# Designing a minibinder against acylphosphatase

An arginine stands near the start of a helix in the acylphosphatase of Lactobacillaceae, just after a glycine-rich loop. Together they form the phosphate-binding site of this enzyme family, the surface addressed here by an 89-residue minibinder. All structures and outcomes below were computed, so each verdict is a prediction and no affinity was measured.

Target sequence: MRTVALTVFGRVQGVGFRYATKIAADQCDVNGIVRNLLNGAVYIEASGASAKIAKFIGKIKQSPTPYGKVTRIDLVDLQPKHYTDFRITN

Starting binder: GLTIEQSIAAWERLLESPRDFKRGWDFLDLASFSLMMLELQAKRVRLSAANRAAIERLQRRLKRLHKRLTREARREQRREQRREERGER

A model of the two together, with the target as the first chain:
């Protein structure tokens, strides 16, 4: 079980990124949250098996929406958190 | 669910509502995601020329809205910066 925080920079707000992130999370069987930050970034926490988390990070790096562009991700490993679903929290 | 034609019509009606553009970014997120899903659906079926043209119009409208909201955000940032420089709140 691995929990990560991603802060995603680029053209990532106003392009469907949060909704596409939830689809990617559900496809990878990871749980957590996604929200917009005031600085224009998107913040994600994701929890799941290490291989599933790695797959999920790969999808985010390539932008899960064709209208977005990811220019940088700050990744931090967190202490394990229990999430029962993946939610958009704003 | 909806057919491609029904989805296009629903989005055309929704984008005609000017009130949805006042706070912008959340609406634009949802609209952009919905257009992505519509485009994925369209790849699985043969599109009429009319449906292809309608999807392209929706794409252009969303791009224009994103551009407008970006300009408005930059104008608001400049107004806040000028207020801070004068000691205003």

At the start, binder helix 2 made most of the contacts. Its D26 and D29 paired with that arginine, target R18. Binder W25, L28 and S32 lined the target loop from Q13 to G16, binder L30 and F33 met the target helix, and binder L35, M36 and E39 reached a second target loop around Y67.

Each round altered the working design, meaning the best binder so far, and was compared with it. All changes were to binder residues.

## 1. H66→E

H66→E, in helix 3, was predicted to be damaging. The histidine had rested against target R11 and G14. Glutamate might seem a natural partner for arginine, but the variant could not be placed reliably, so the cause stayed unclear. H66 was kept.

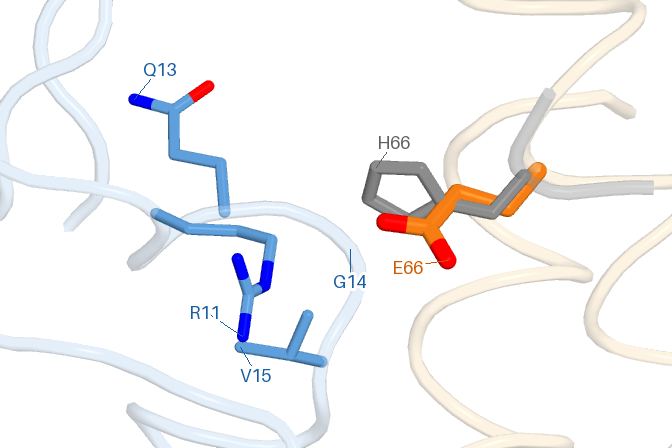
H66→E overlaid on the earlier pose near target R11, Q13 and G14, with the old side chain gray, the new one orange and target residues blue. In every panel, a dashed line is a polar contact in that particular model; only those that persist from model to model count as bonds in the text.

## 2. D26→Q, F33→L, E39→A

Predicted affinity was lower with D26→Q, F33→L and E39→A, all in helix 2. They removed a charge paired with target R18, a ring lying against target Y19, A20 and I23, and a hydrogen-bond partner for target Y67. Any of these could have mattered. No dependable pose emerged, and the set was dropped.

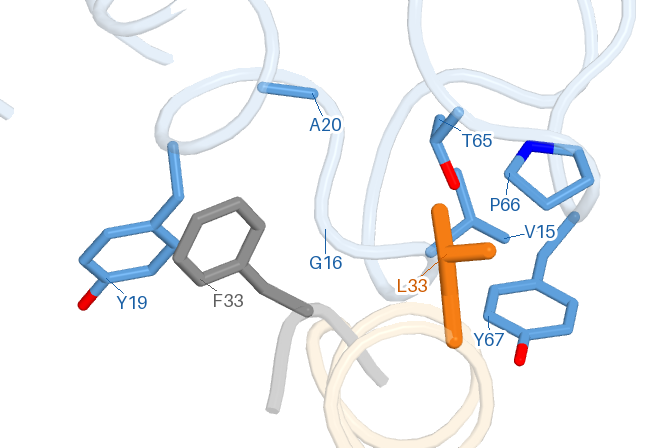
F33→L superimposed on the earlier pose, near target Y19 and A20.

## 3. L28→N, E39→F

Together, L28→N and E39→F in helix 2 were predicted to be damaging and were discarded. Leucine had covered target G14, and glutamate had hydrogen-bonded to target Y67. Asparagine is less hydrophobic and phenylalanine cannot make that bond, but the new arrangement was too uncertain to interpret.

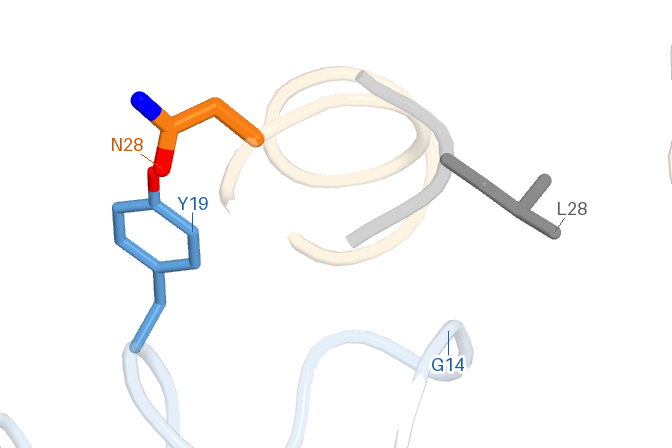
L28→N laid onto the earlier pose, with target G14 and Y19.

## 4. D26→E

D26→E in helix 2 was predicted to be tolerated, leaving the result about level. Glutamate keeps the charge that aspartate had offered target R18, though without a trustworthy pose the salt bridge could not be confirmed. The working design retained D26.

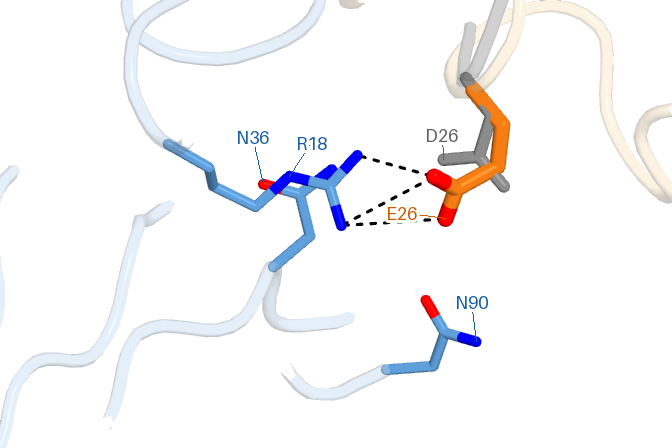
D26→E beside target R18, N36 and N90.

## 5. L28→V, D29→H, L30→Q

Changing three neighbours in helix 2, L28→V, D29→H and L30→Q, lowered predicted affinity. The leucines had touched target G14 and Y19, while D29 had paired with target R18 and hydrogen-bonded to the backbone of target V15 and G16. Losing the carboxylate was a plausible cause, but the changes were not separated and the pose was unresolved. None was kept.

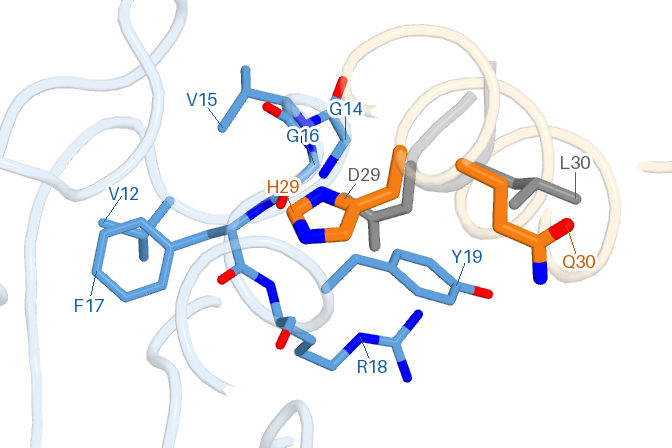
D29→H and L30→Q overlaid on the earlier pose, along target G14 to Y19.

## 6. M36→W

M36→W in helix 2 was predicted to be advantageous. Methionine had touched target T65, P66 and Y67. Tryptophan kept these, added target P64 and took over target A20 from binder F33, while its backbone hydrogen-bonded to target Y67. The broad ring probably covered this proline-rich loop more fully. W36 entered the working design.

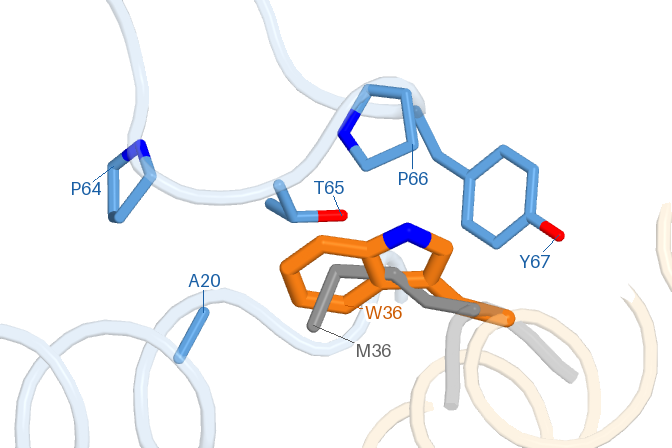
M36→W with target A20 and P64 to Y67.

## 7. S32→Q, F33→G, L35→M

Predicted affinity was far lower after S32→Q, F33→G and L35→M in helix 2, and no convincing pose remained. Serine had hydrogen-bonded to the backbone of target G14, phenylalanine had covered target Y19 and I23, and leucine had only grazed target Y67. Glutamine may have crowded the loop, while glycine removes the ring and tends to weaken helices. All three were rejected.

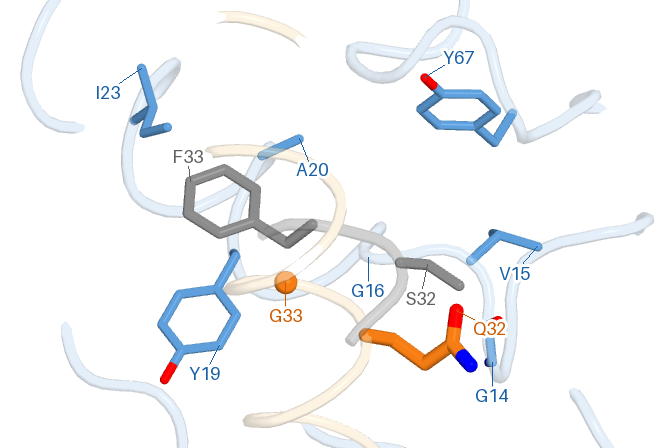
S32→Q and F33→G near target G14, V15, Y19 and I23.

## 8. D29→N

On its own, D29→N in helix 2 was predicted to be severely damaging. In the working design, aspartate hydrogen-bonded to the backbone of target G14 through F17 and formed a salt bridge with target R18. Asparagine is almost the same size but neutral. Although its pose was uncertain, the comparison suggested that this phosphate-binding loop needed an anion. D29 stayed.

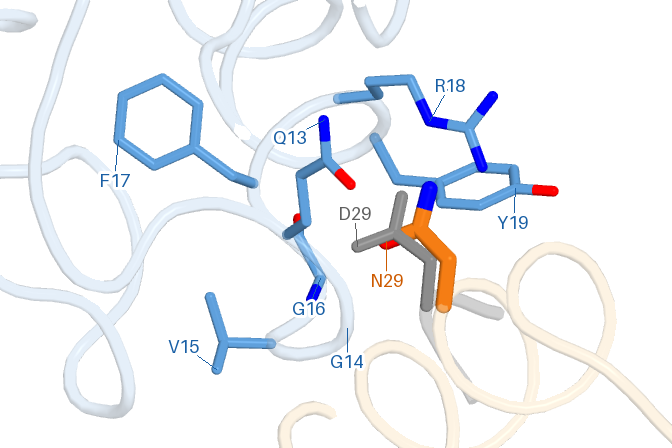
D29→N superimposed on the earlier pose, beside target Q13 to Y19.

## 9. A9→R, E12→R, K22→D

A9→R and E12→R in helix 1, with K22→D in the following loop, gave higher predicted affinity. None of these positions touched the target consistently before or after, so contacts did not explain the gain. All three were carried forward.

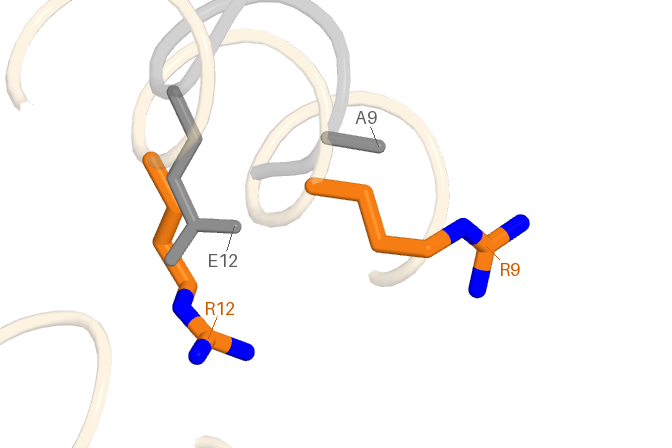
A9→R and E12→R, with no target residue close enough to draw.

## 10. W11→Y, E72→R

The pair W11→Y in helix 1 and E72→R in helix 3 was predicted to be advantageous and was adopted. Neither position made lasting target contact in either form, yet the interface shifted. Binder Q77 gained a hydrogen bond to target Q13, binder H66 left target R11 and moved its backbone partner from target Q13 to G14, and binder D29 packed against target R18 instead of G14. Any benefit was presumably indirect.

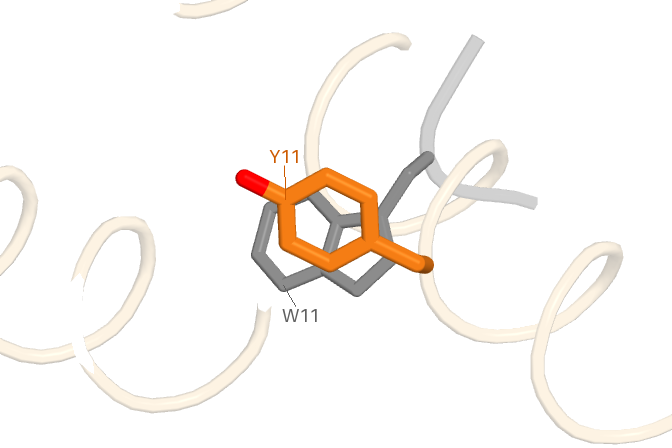
W11→Y, with no target residue within drawing range.

## 11. S32→T, E80→P, Q81→I

Predicted affinity fell with S32→T in helix 2 and E80→P and Q81→I in helix 3. Threonine preserved the hydrogen bond to target G14 and added contact with target Y67. Positions 80 and 81, however, lost touch with target L38, and binder Q77 lost its hydrogen bonds to target Q13 and L37. Proline may have distorted helix 3, though it was not tested alone. The working design stood.

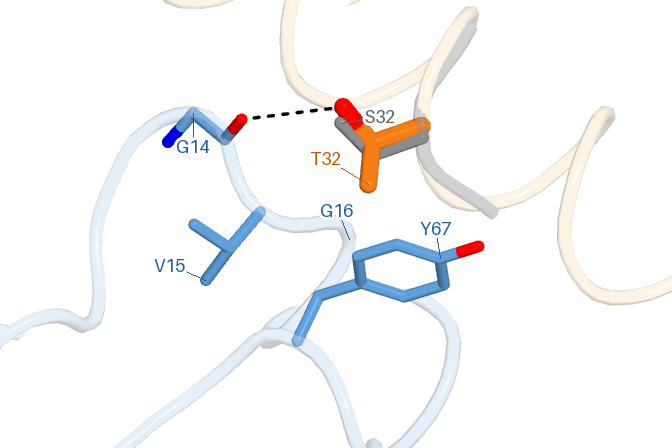
S32→T near target G14, V15, G16 and Y67.

## 12. F27→W

With F27→W in helix 2, predicted affinity was higher. Neither ring made steady contact with the target, and the only difference noted was that binder D29 packed less against target R18. The interface offered no explanation for the gain. W27 was retained.

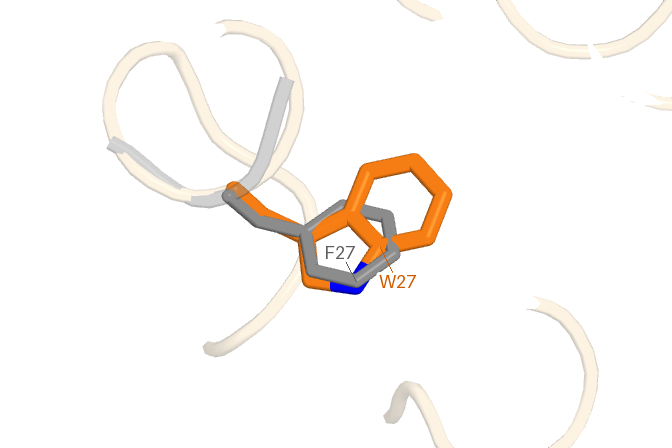
F27→W, with no target residue near enough to show.

## 13. G1→M, R23→D, Q81→L

G1→M at the N-terminus, R23→D in the loop before helix 2 and Q81→L in helix 3 were jointly predicted to be advantageous. Only position 81 touched the target, meeting its L38 both before and after, and binder D29 regained its packing against target R18. Leucine may have suited the hydrophobic neighbour, or the added negative charge may have helped near target R18. All three joined the working design.

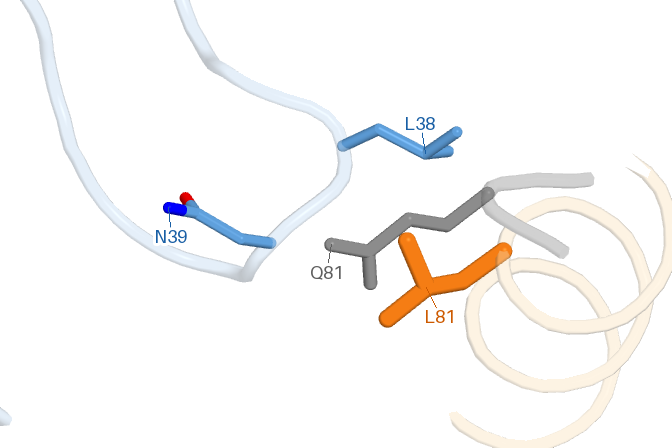
Q81→L beside target L38 and N39.

## 14. W36→M

The reversal W36→M in helix 2 lowered predicted affinity. Methionine kept target T65, P66 and Y67, including the backbone hydrogen bond, and binder F33 recovered target A20, but contact with target P64 disappeared. Read with round 6, this pointed to the ring's wider coverage as its likely advantage. W36 remained.

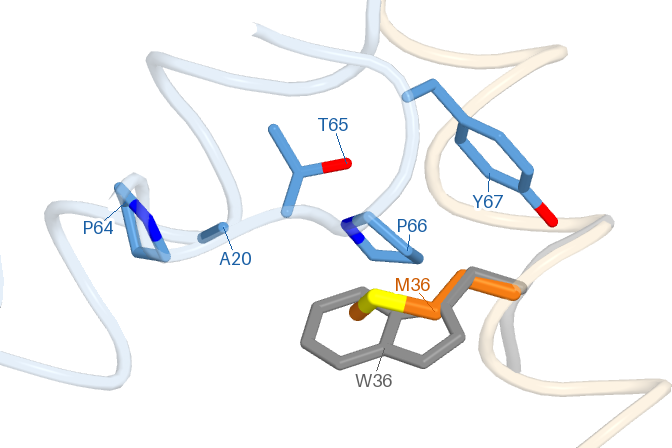
W36→M with target A20 and P64 to Y67.

## 15. D29→E, F33→L, E39→F

The helix 2 combination D29→E, F33→L and E39→F was predicted to be highly damaging and was set aside. Glutamate kept the charge but may have been too long for aspartate's place against the target loop. The ring on target Y19 and I23 and the hydrogen-bond partner for target Y67 were also removed. With no reliable pose, the blame could not be divided.

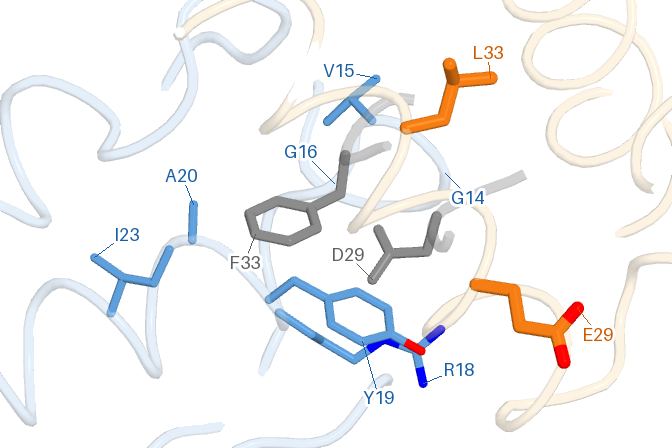
D29→E and F33→L laid onto the earlier pose, near target G16, R18, Y19 and I23.

## 16. W25→D

W25→D in helix 2 made predicted affinity much lower. Tryptophan had lain across target Q13 and G14, whereas aspartate only brushed target Q13, R18 and N36. Binder L81 and E84 also lost target L38. A small anion apparently could not replace the ring's flat surface, even near an arginine. W25 was kept.

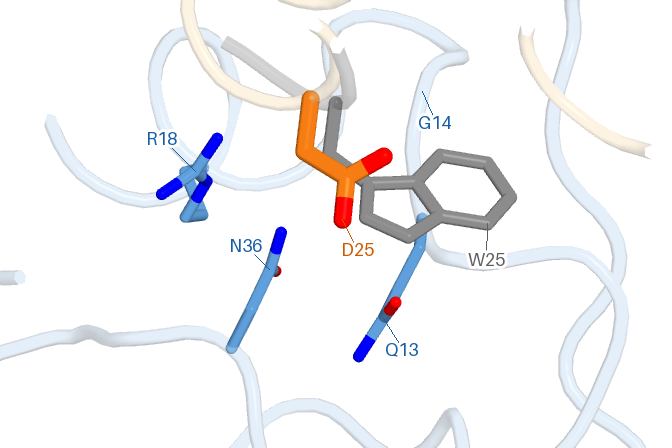
W25→D among target Q13, G14, R18 and N36.

## 17. E16→R, D29→L, W36→Y

A large drop in predicted affinity followed E16→R in helix 1 with D29→L and W36→Y in helix 2. E16 had made no regular target contact, and W36 had spanned target P64 to Y67. Leucine can provide neither the hydrogen bonds of D29 nor its salt bridge to target R18, making it the leading suspect given round 8. The pose was undetermined, and the set was dropped.

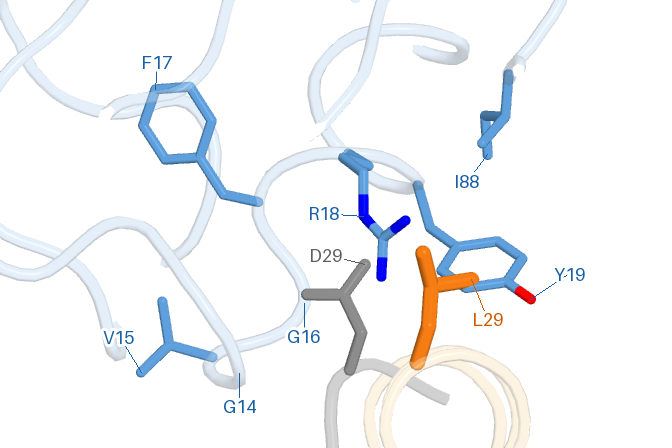
D29→L overlaid on the earlier pose, beside target G14 to Y19.

## 18. E80→R

E80→R in helix 3 left predicted affinity essentially unchanged. Both side chains lay against target L38, although binder L81 lost that contact in the variant. The position probably contributed through the hydrocarbon part of its side chain, with charge mattering little. E80 stayed.

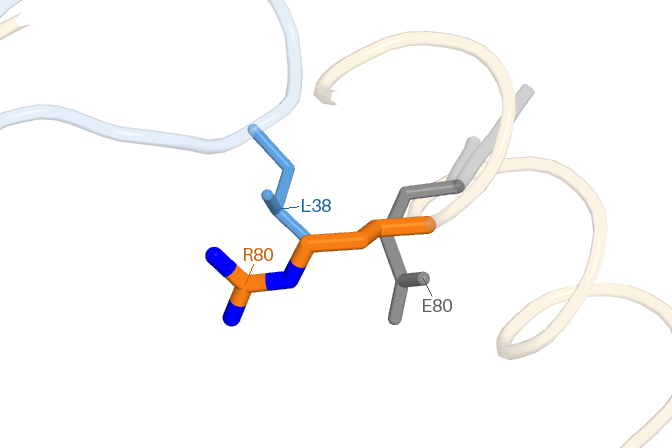
E80→R beside target L38.

## 19. D26→L

D26→L in helix 2 was predicted to be damaging. Leucine leaned on target Y19 and gave up the salt bridge to target R18. Binder D23 paired with that arginine instead, and binder S32 and F33 gained target Y67 and A20, but these evidently did not compensate. Since glutamate had been tolerated, position 26 appeared to prefer a negative charge. D26 was retained.

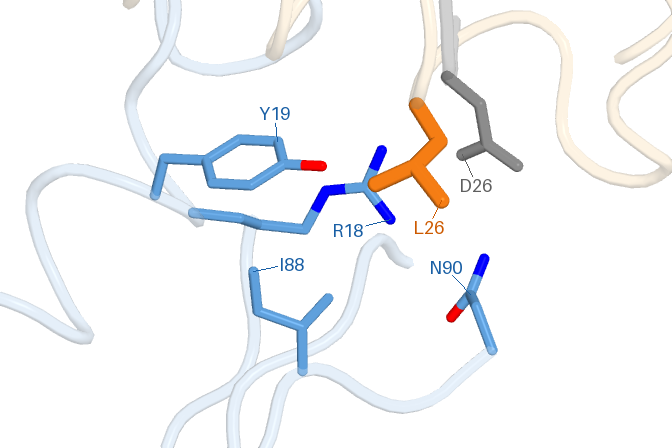
D26→L near target R18, Y19, I88 and N90.

## The final design

The best design overall came from round 13 and carried the changes of rounds 6, 9, 10, 12 and 13. Its predicted affinity was far higher than at the start, and its interface was modelled with confidence.

Final binder: MLTIEQSIRAYRRLLESPRDFDDGWDWLDLASFSLWMLELQAKRVRLSAANRAAIERLQRRLKRLHKRLTRRARREQRRELRREERGER

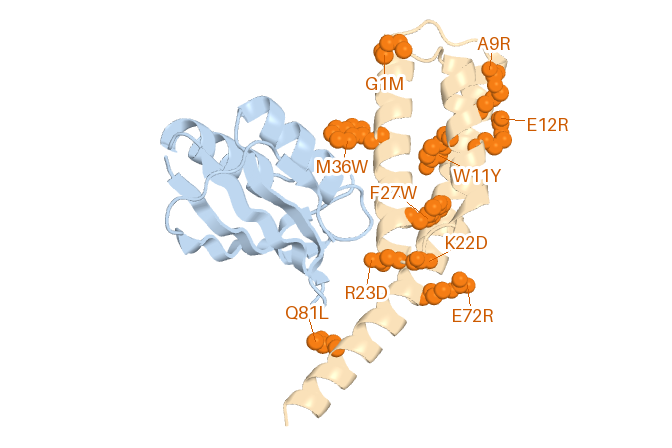
The final complex, with the target pale blue, the binder pale orange and side chains differing from the start as orange spheres.

## What this target wants

The predictions favored aspartate at binder position 29, facing the backbone of target V15 to F17 and the charge of target R18, with a second acidic side chain at binder position 26. They also favored tryptophan at binder position 25, over target Q13 and G14, and at binder position 36, across target P64 to Y67. Histidine fared better than glutamate at binder position 66.

Binder L28, L30, S32, F33 and E39 completed the helix 2 face, but they were changed only in groups, so the case for each was weaker. Binder helix 3 added contacts around target L38, where position 80 accepted either charge. Several predicted gains arose outside the interface and remained unexplained.

The predictions argued against neutralizing binder position 26 or 29, replacing W25 with a small acid, or returning W36 to methionine. Less directly, they discouraged glycine or proline within the contacting helices.